# A nanobody against a YchJ-like NTF2-like domain

Our starting design is a nanobody that rests its CDR2 loop on a helical patch of the target, a YchJ-like middle NTF2-like domain-containing protein from Gammaproteobacteria.

Target sequence: MTDSPCPCGSAKPLDQCCGLYLSGKTYPKTAESLMRSRYSAYVLGNLPYLRLTWHPDTRPELDMDDLNTQWTRLEIVRSKQGLKRSVVEFRAWFQDGDMERALHEISLFKLYKKRWVYVEPLAEWP

Starting nanobody: EVQLVESGGGLVQAGGSLRLSCVASGIDIDEDFLAWYRQPPGNERDWVATIFEDAASYADSVKGRFTVSRDNAKNTLYLQMNSLEPEDTATYYCWDYEDDIWGQGTLVTVSS

Here is the predicted structure of the unmutated complex.
């Protein structure tokens, strides 16, 4: 058990926040909570969770070598929760040498087998 | 009928090793999200390790000492436990996320 703060920025301990999702014990009920848990999985190198939560039609080949980014923080810009489609816009910040840079994405999420999964980036906010 | 059956538990000295097996029947565990949990005496079940396809993740307390793997031809999930400590004493359970099915557990006792 770890008392470390959850990487997602919730200020809760990991094991009371995203850790519940990462182990599979419970599911994120919204696209925003899914996005936060996926960010935590990237920080912690939890590849099984990243694969589980990616729509199988769009999931790339990922391995541990793809998970080397030094993420520093997550900023949720906005989210739109629908019944079958949801969208989250975020900035995920990372250390690039001496500089902090951001991955900025508008991400599409859909229901797959009754759970939210990441699908793909969108070019613009719908 | 879907079943998961764990085996390989027993008594081992600290520093020793054990390999646990979880044999599935009635389902094909290929590509399933599978996990090992453990329940120390008198305590709640704690997550130990997860495997999905060929990727794995581990609780901090077991990283570097435990390895999860699967053999799809034998429909079996494994947990290799090395450098065992008395704190690893627990009943170990396997769990299949897709079907929400638990095995009956196998007891591991690590003595000082």
């Amino acid at each position: 058990m770890t008392d470390s703060p959850c990487p997602c920025g919730s200020a809760k301990p990991l094991d009371q926040c995203c850790g519940l999702y990462l182990s599979g014990k419970t599911y994120p009920k919204t696209a925003e909570s899914l996005m936060r848990s996926r960010y935590s999985a990237y920080v912690l190198g939890n590849l099984p969770y990243l694969r589980l939560t990616w729509h199988p039609d769009t999931r790339p080949e990922l391995d541990m070598d793809d998970l080397n980014t030094q993420w520093t923080r997550l900023e949720i810009v906005r989210s739109k929760q629908g019944l079958k489609r949801s969208v989250v816009e975020f900035r995920a910040w990372f250390q690039d040498g001496d500089m902090e840079r951001a991955l900025h994405e508008i991400s599409l999420f859909k229901l797959y087998k009754k759970r939210w999964v990441y699908v793909e980036p969108l070019a613009e906010w719908p | 009928e879907v079943q998961l059956v764990e085996s390989g538990g027993g008594l081992v000295q600290a520093g020793g090793s054990l390999r646990l097996s979880c044999v599935a029947s009635g389902i094909d565990i290929d590509e399933d999200f599978l996990a090992w949990y453990r329940q120390p005496p008198g305590n709640e079940r704690d997550w130990v390790a997860t495997i999905f396809e060929d990727a794995a993740s581990y609780a901090d307390s077991v990283k570097g000492r435990f390895t999860v793997s699967r053999d799809n031809a034998k429909n079996t999930l494994y947990l290799q436990m090395n450098s065992l400590e008395p704190e690893d004493t627990a009943t170990y359970y396997c769990w299949d996320y897709e079907d929400d099915i638990w095995g009956q557990g196998t007891l591991v006792t690590v003595s000082s």

Numbering runs sequentially along each chain and follows no antibody scheme. Nothing here has been made or tested; all structures and binding effects are predictions.

The binder's Phe33, Thr50, Phe52, Ala55 and Ser57 gather around the target's Pro48, with the phenylalanines also reaching target Leu52. Binder Glu53 forms salt bridges with target Arg51 and Arg59, and binder Asp54 pairs with Arg51 too. The binder's Trp47, Trp95 and Tyr97 lie against the target's Ser23, Gly24 and Tyr27, respectively.

Each step mutates the binder and is compared with the working design, the best so far.

## The surface around target Pro48

Problem: Tighter or looser binding after Phe33Trp?

Solution: Much looser, the prediction says, so Phe33 stays. This CDR1 residue nestles against the target's Pro48 and Leu52, but with tryptophan no reliable pose emerges. The larger ring may not fit there.

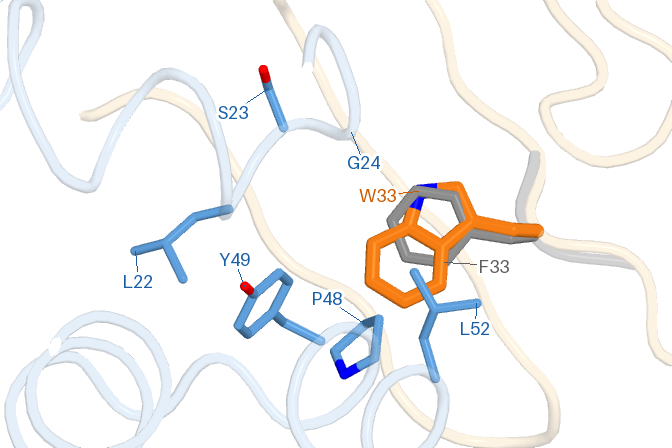
Phe33Trp laid onto the earlier pose near target Pro48 and Leu52, with the old side chain gray, the new one orange and target residues blue. Here and below, any dashes link polar atoms that lie close in one sampled model; the discussion ignores those that don't recur across predictions.

Problem: What does Phe52Tyr do to binding?

Solution: It enhances predicted binding and joins the working design. Either ring at this CDR2 position lies against target Pro48, Arg51 and Leu52, so the local contacts do not explain the gain. Elsewhere, the binder's framework Tyr37 gains a hydrogen bond to target Ser23, perhaps through a small shift in seating.

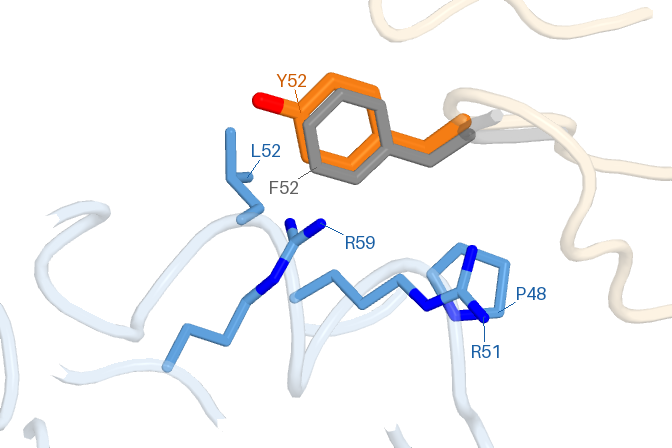
Phe52Tyr beside target Pro48, Arg51, Leu52 and Arg59.

Problem: Does Glu53Gly + Tyr97Asp raise binding?

Solution: It doesn't; it lowers predicted binding, and we keep neither mutation. Glycine gives up the salt bridges to target Arg51 and Arg59. In CDR3, Tyr97 had been touching target Gly24 and Leu52, whereas aspartate pairs with target Lys29 in a different pose. That pairing apparently cannot repay the losses, though we cannot divide the blame.

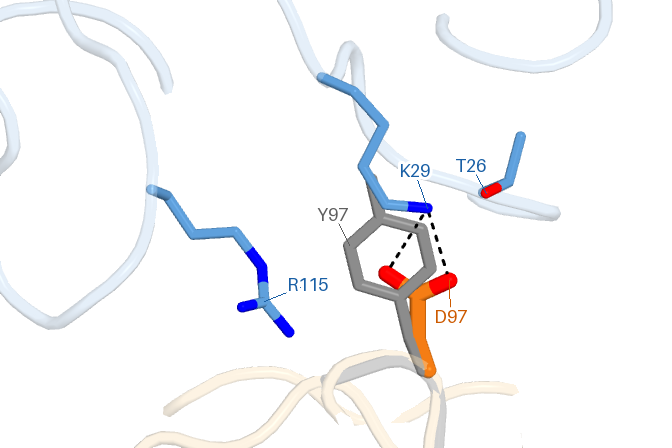
Tyr97Asp near target Thr26, Lys29 and Arg115, with the old binder laid onto the new pose.

Problem: Is binding tighter or looser with Ser57Gln?

Solution: Neither, really, by prediction, and Ser57 stays. Serine sits against target Asn46 and Pro48. The longer glutamine, in a changed pose, hydrogen-bonds to the backbone of target Leu22 and touches Ser23, seemingly an even trade.

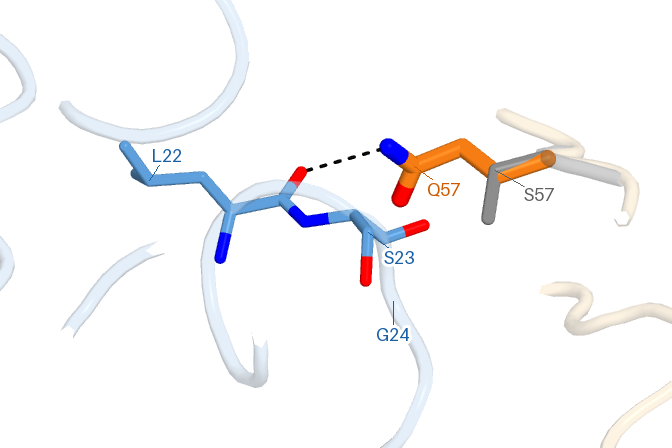
Ser57Gln near target Leu22, Ser23 and Gly24, with the old binder laid onto the new pose.

## CDR2 and its neighbors

Problem: Explain what Asp54Ala does to binding.

Solution: It severely impairs predicted binding and is dropped. Alanine cannot make the aspartate's salt bridge to target Arg51, and the binder no longer finds a dependable pose. The charge pair probably helps hold CDR2 in place.

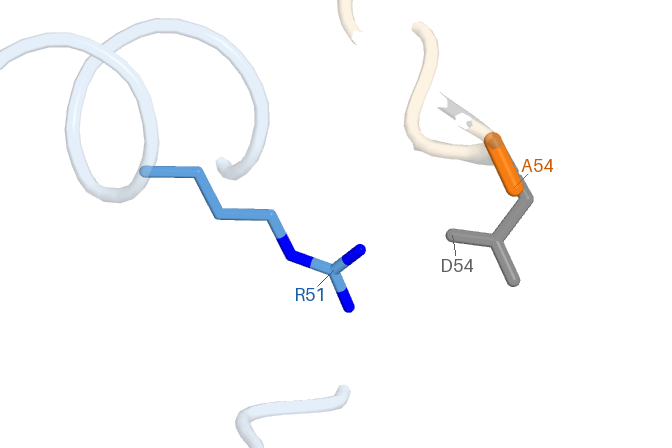
Asp54Ala beside target Arg51.

Problem: Say whether Ala56Thr raises binding.

Solution: It does, as modelled, and Thr56 is carried forward. Alanine and threonine both only graze target Pro48, so the contacts offer no explanation. A branched side chain might steady the loop, but that is conjecture.

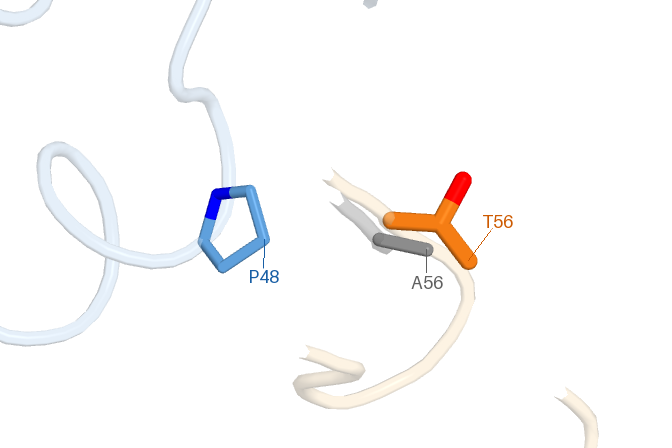
Ala56Thr beside target Pro48.

Problem: Tighter or looser after Phe33Leu + Asp54Val?

Solution: Far looser in the prediction, and both are discarded. The ring against target Pro48 and Leu52 goes, as does the acid facing Arg51, and no trustworthy pose remains. Since removing Asp54 alone was already so costly, we cannot tell whether leucine would serve at 33.

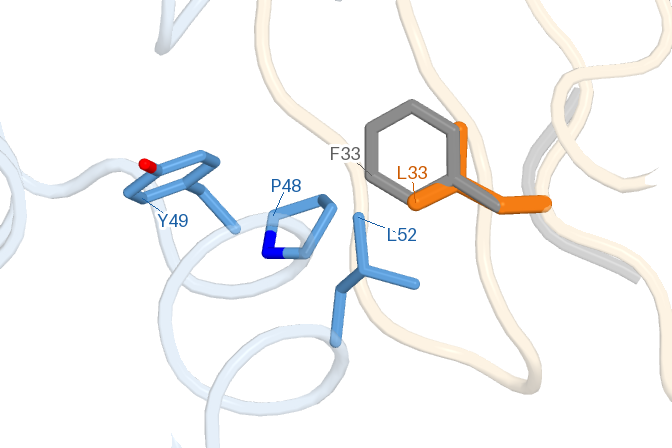
Phe33Leu laid onto the earlier pose near target Pro48, Tyr49 and Leu52.

Problem: How does Ala55Asp + Ser57Asn affect binding?

Solution: It sharply impairs computed binding, so the working design stands. Ala55 fits against target Leu47, Pro48 and Arg51, while Ser57 hydrogen-bonds to Asn46 and touches Pro48. The variant has no convincing pose. Pushing a carboxylate against that largely nonpolar patch is a plausible cause, but asparagine may contribute.

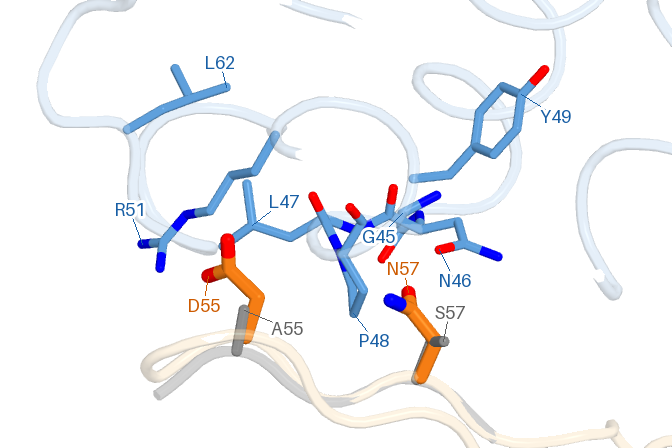
Ala55Asp + Ser57Asn laid onto the earlier pose near target Asn46, Leu47, Pro48 and Arg51.

## CDR3, the framework and the periphery

Problem: Does Ser57Ala + Tyr97Arg raise binding?

Solution: It does, by prediction, and both enter the working design. Ala57 loses the hydrogen bond to target Asn46 but still rests on Asn46 and Pro48. Arg97 keeps the tyrosine's contact with target Leu52, despite bringing a positive charge near target Arg115. These contacts do not account for the gain, and neither mutation can claim it alone.

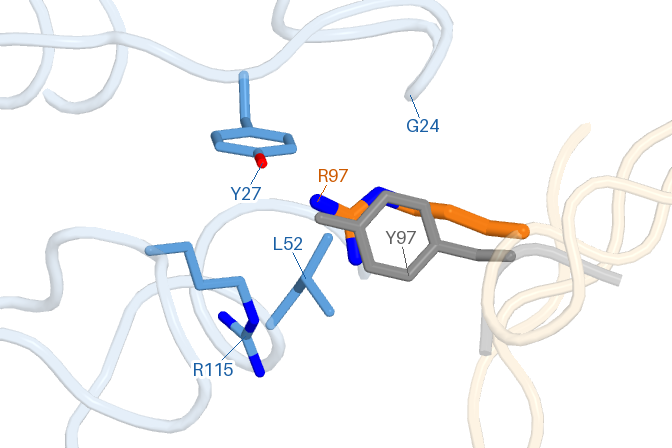
Tyr97Arg among target Gly24, Tyr27, Leu52 and Arg115.

Problem: Tighter or looser binding after Asp28Thr?

Solution: Neither; the prediction barely moves, and Asp28 stays. Neither side chain at this CDR1 position makes lasting contact with the target, which probably explains the indifference.

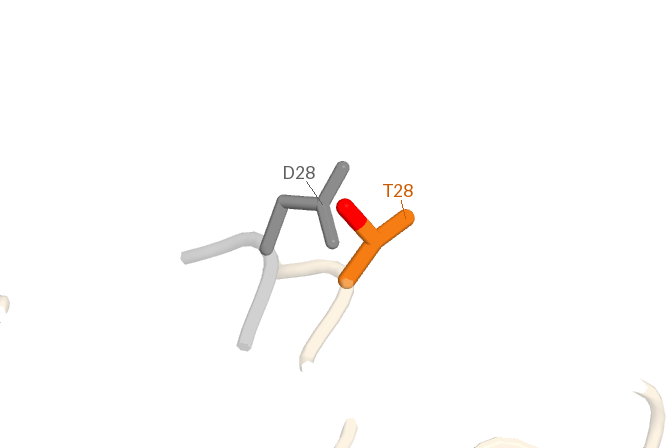
Asp28Thr, with no target residue near enough to draw.

Problem: Explain what Thr50Met + Trp95Leu does to binding.

Solution: It greatly impairs predicted binding and is set aside. Met50 keeps the threonine's contact with target Pro48 and adds Ser23, but Leu95 only brushes target Gly24, where tryptophan lay snugly. Binder Arg97 leaves target Leu52 and Arg115 to hydrogen-bond with the Gly24 backbone, and binder Tyr37 loses its bond to Ser23. Either the longer residue or the missing ring could have unsettled this side.

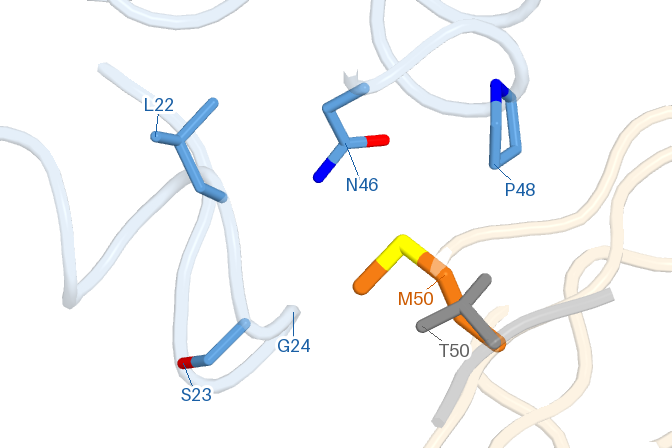
Thr50Met near target Ser23, Gly24 and Pro48.

Problem: Say whether Asp54Arg raises binding.

Solution: It doesn't; predicted binding falls, and Asp54 is retained. The salt bridge to target Arg51 vanishes, the new arginine finds no stable partner, and binder Ala55 loses touch with Arg51. Together with the alanine result, this suggests that the acid itself matters.

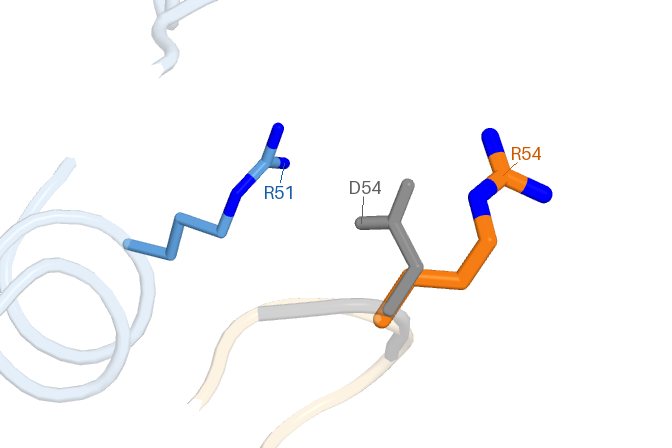
Asp54Arg beside target Arg51.

Problem: Tighter or looser with Asp100Gly?

Solution: Neither, really, as computed, so it is not adopted. This CDR3 position has no steady hold on the target as aspartate or glycine, so there seems little to lose or gain.

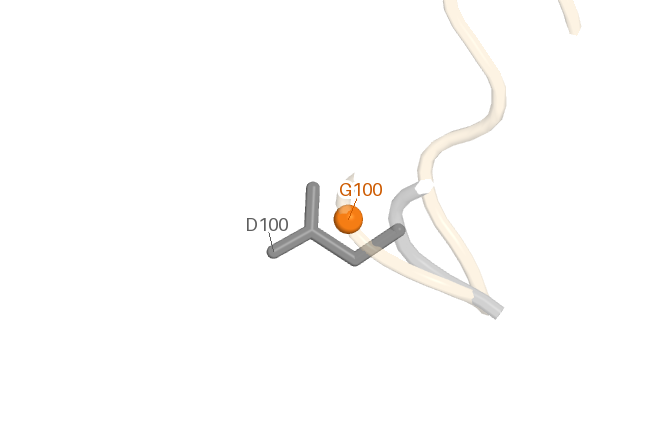
Asp100Gly, with no target residue within drawing range.

## Around target Arg51 and Leu52, and the outlying loops

Problem: What does Tyr52Phe do to binding?

Solution: It leaves predicted binding about unchanged, and Tyr52 stays. Phenylalanine covers the same target Pro48, Arg51 and Leu52. Although tyrosine helped earlier, its hydroxyl appears dispensable in the present design.

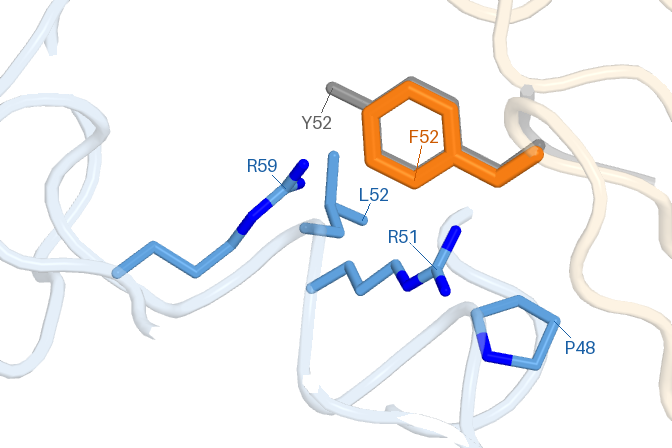
Tyr52Phe beside target Pro48, Arg51, Leu52 and Arg59.

Problem: Does Glu53Arg raise binding?

Solution: It doesn't; it lowers predicted binding steeply, and we keep Glu53. Glutamate bridges target Arg51 and Arg59, whereas arginine yields no credible pose. Attraction has presumably turned into repulsion.

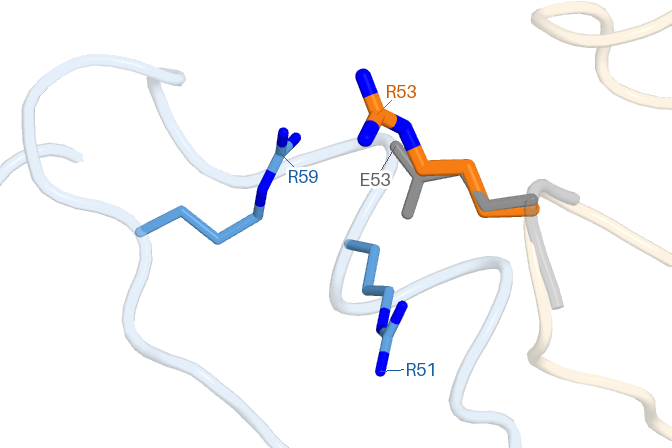
Glu53Arg facing target Arg51 and Arg59.

Problem: Tighter or looser binding after Ile29Phe + Asp100Gly?

Solution: Neither, in the prediction, and the pair is left out. Neither position, in CDR1 or CDR3, engages the target consistently before or after. An added aromatic ring seems to offer little without a surface to meet.

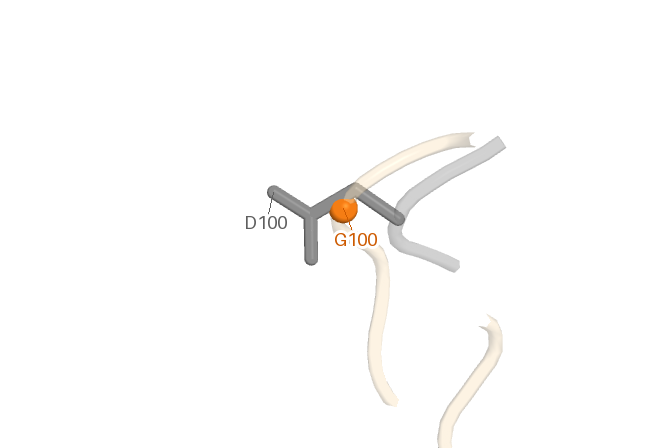
Asp100Gly, with no target residue close enough to show.

Problem: Explain what Arg97Ala does to binding.

Solution: It strongly impairs modelled binding, so Arg97 remains. Alanine removes the like charge near target Arg115, but it also loses Leu52 and merely skims target Tyr27. Reaching Leu52, as arginine and tyrosine do and aspartate did not, appears to matter more than avoiding that charge.

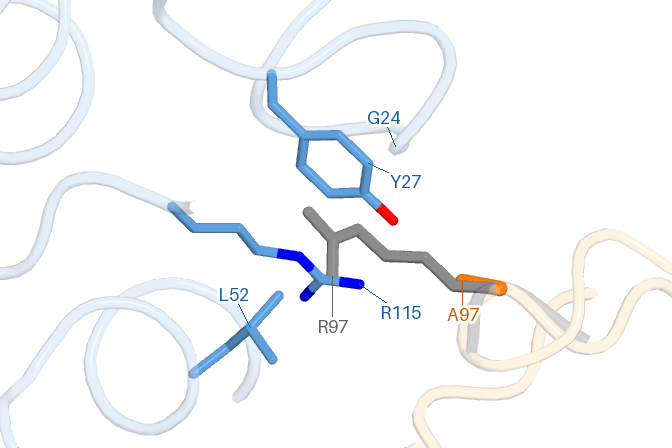
Arg97Ala among target Gly24, Tyr27, Leu52 and Arg115.

Problem: Say whether Tyr52Gln raises binding.

Solution: It doesn't; predicted binding drops a long way, and Tyr52 is kept. Without the ring over target Pro48, Arg51 and Leu52, no reliable pose is found. A flexible, polar glutamine probably cannot replace the flat face that tyrosine and phenylalanine share.

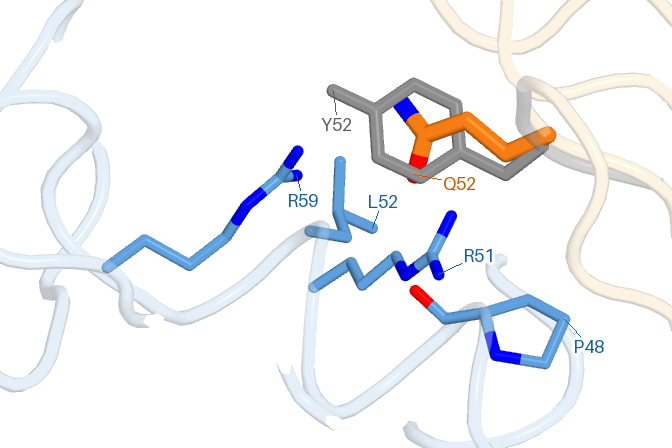
Tyr52Gln laid onto the earlier pose near target Pro48, Arg51, Leu52 and Arg59.

## The whole interface

The best design carries Phe52Tyr + Ala56Thr + Ser57Ala + Tyr97Arg. It is predicted to bind far better than the start, with a confidently modelled interface.

Final nanobody: EVQLVESGGGLVQAGGSLRLSCVASGIDIDEDFLAWYRQPPGNERDWVATIYEDATAYADSVKGRFTVSRDNAKNTLYLQMNSLEPEDTATYYCWDREDDIWGQGTLVTVSS

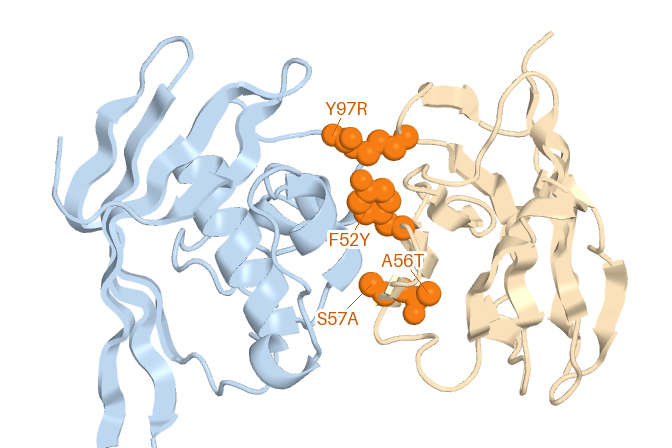
The final complex, with the target pale blue, the binder pale orange and the side chains that differ from the start as orange spheres.

What does this target want? The predictions favor aromatic cover for its Pro48 and Leu52, from phenylalanine at binder position 33 and tyrosine or phenylalanine at 52. They favor acids at binder 53 and 54, facing the target's Arg51 and Arg59, and a side chain at 97 long enough to reach Leu52, even near Arg115.

Threonine is favored at 56, for unclear reasons. The small Thr50, Ala55 and Ala57 around target Pro48, and Trp95 against target Gly24, are worth keeping, although the evidence comes mostly from paired mutations. Framework Tyr37 and Trp47 complete the modelled interface at target Ser23, while the mutations tried at binder 28, 29 and 100 make little difference.

The predictions argue against enlarging Phe33 to tryptophan, giving up the ring at 52, removing or reversing the acidic charges at 53 and 54, and shortening Arg97 to alanine.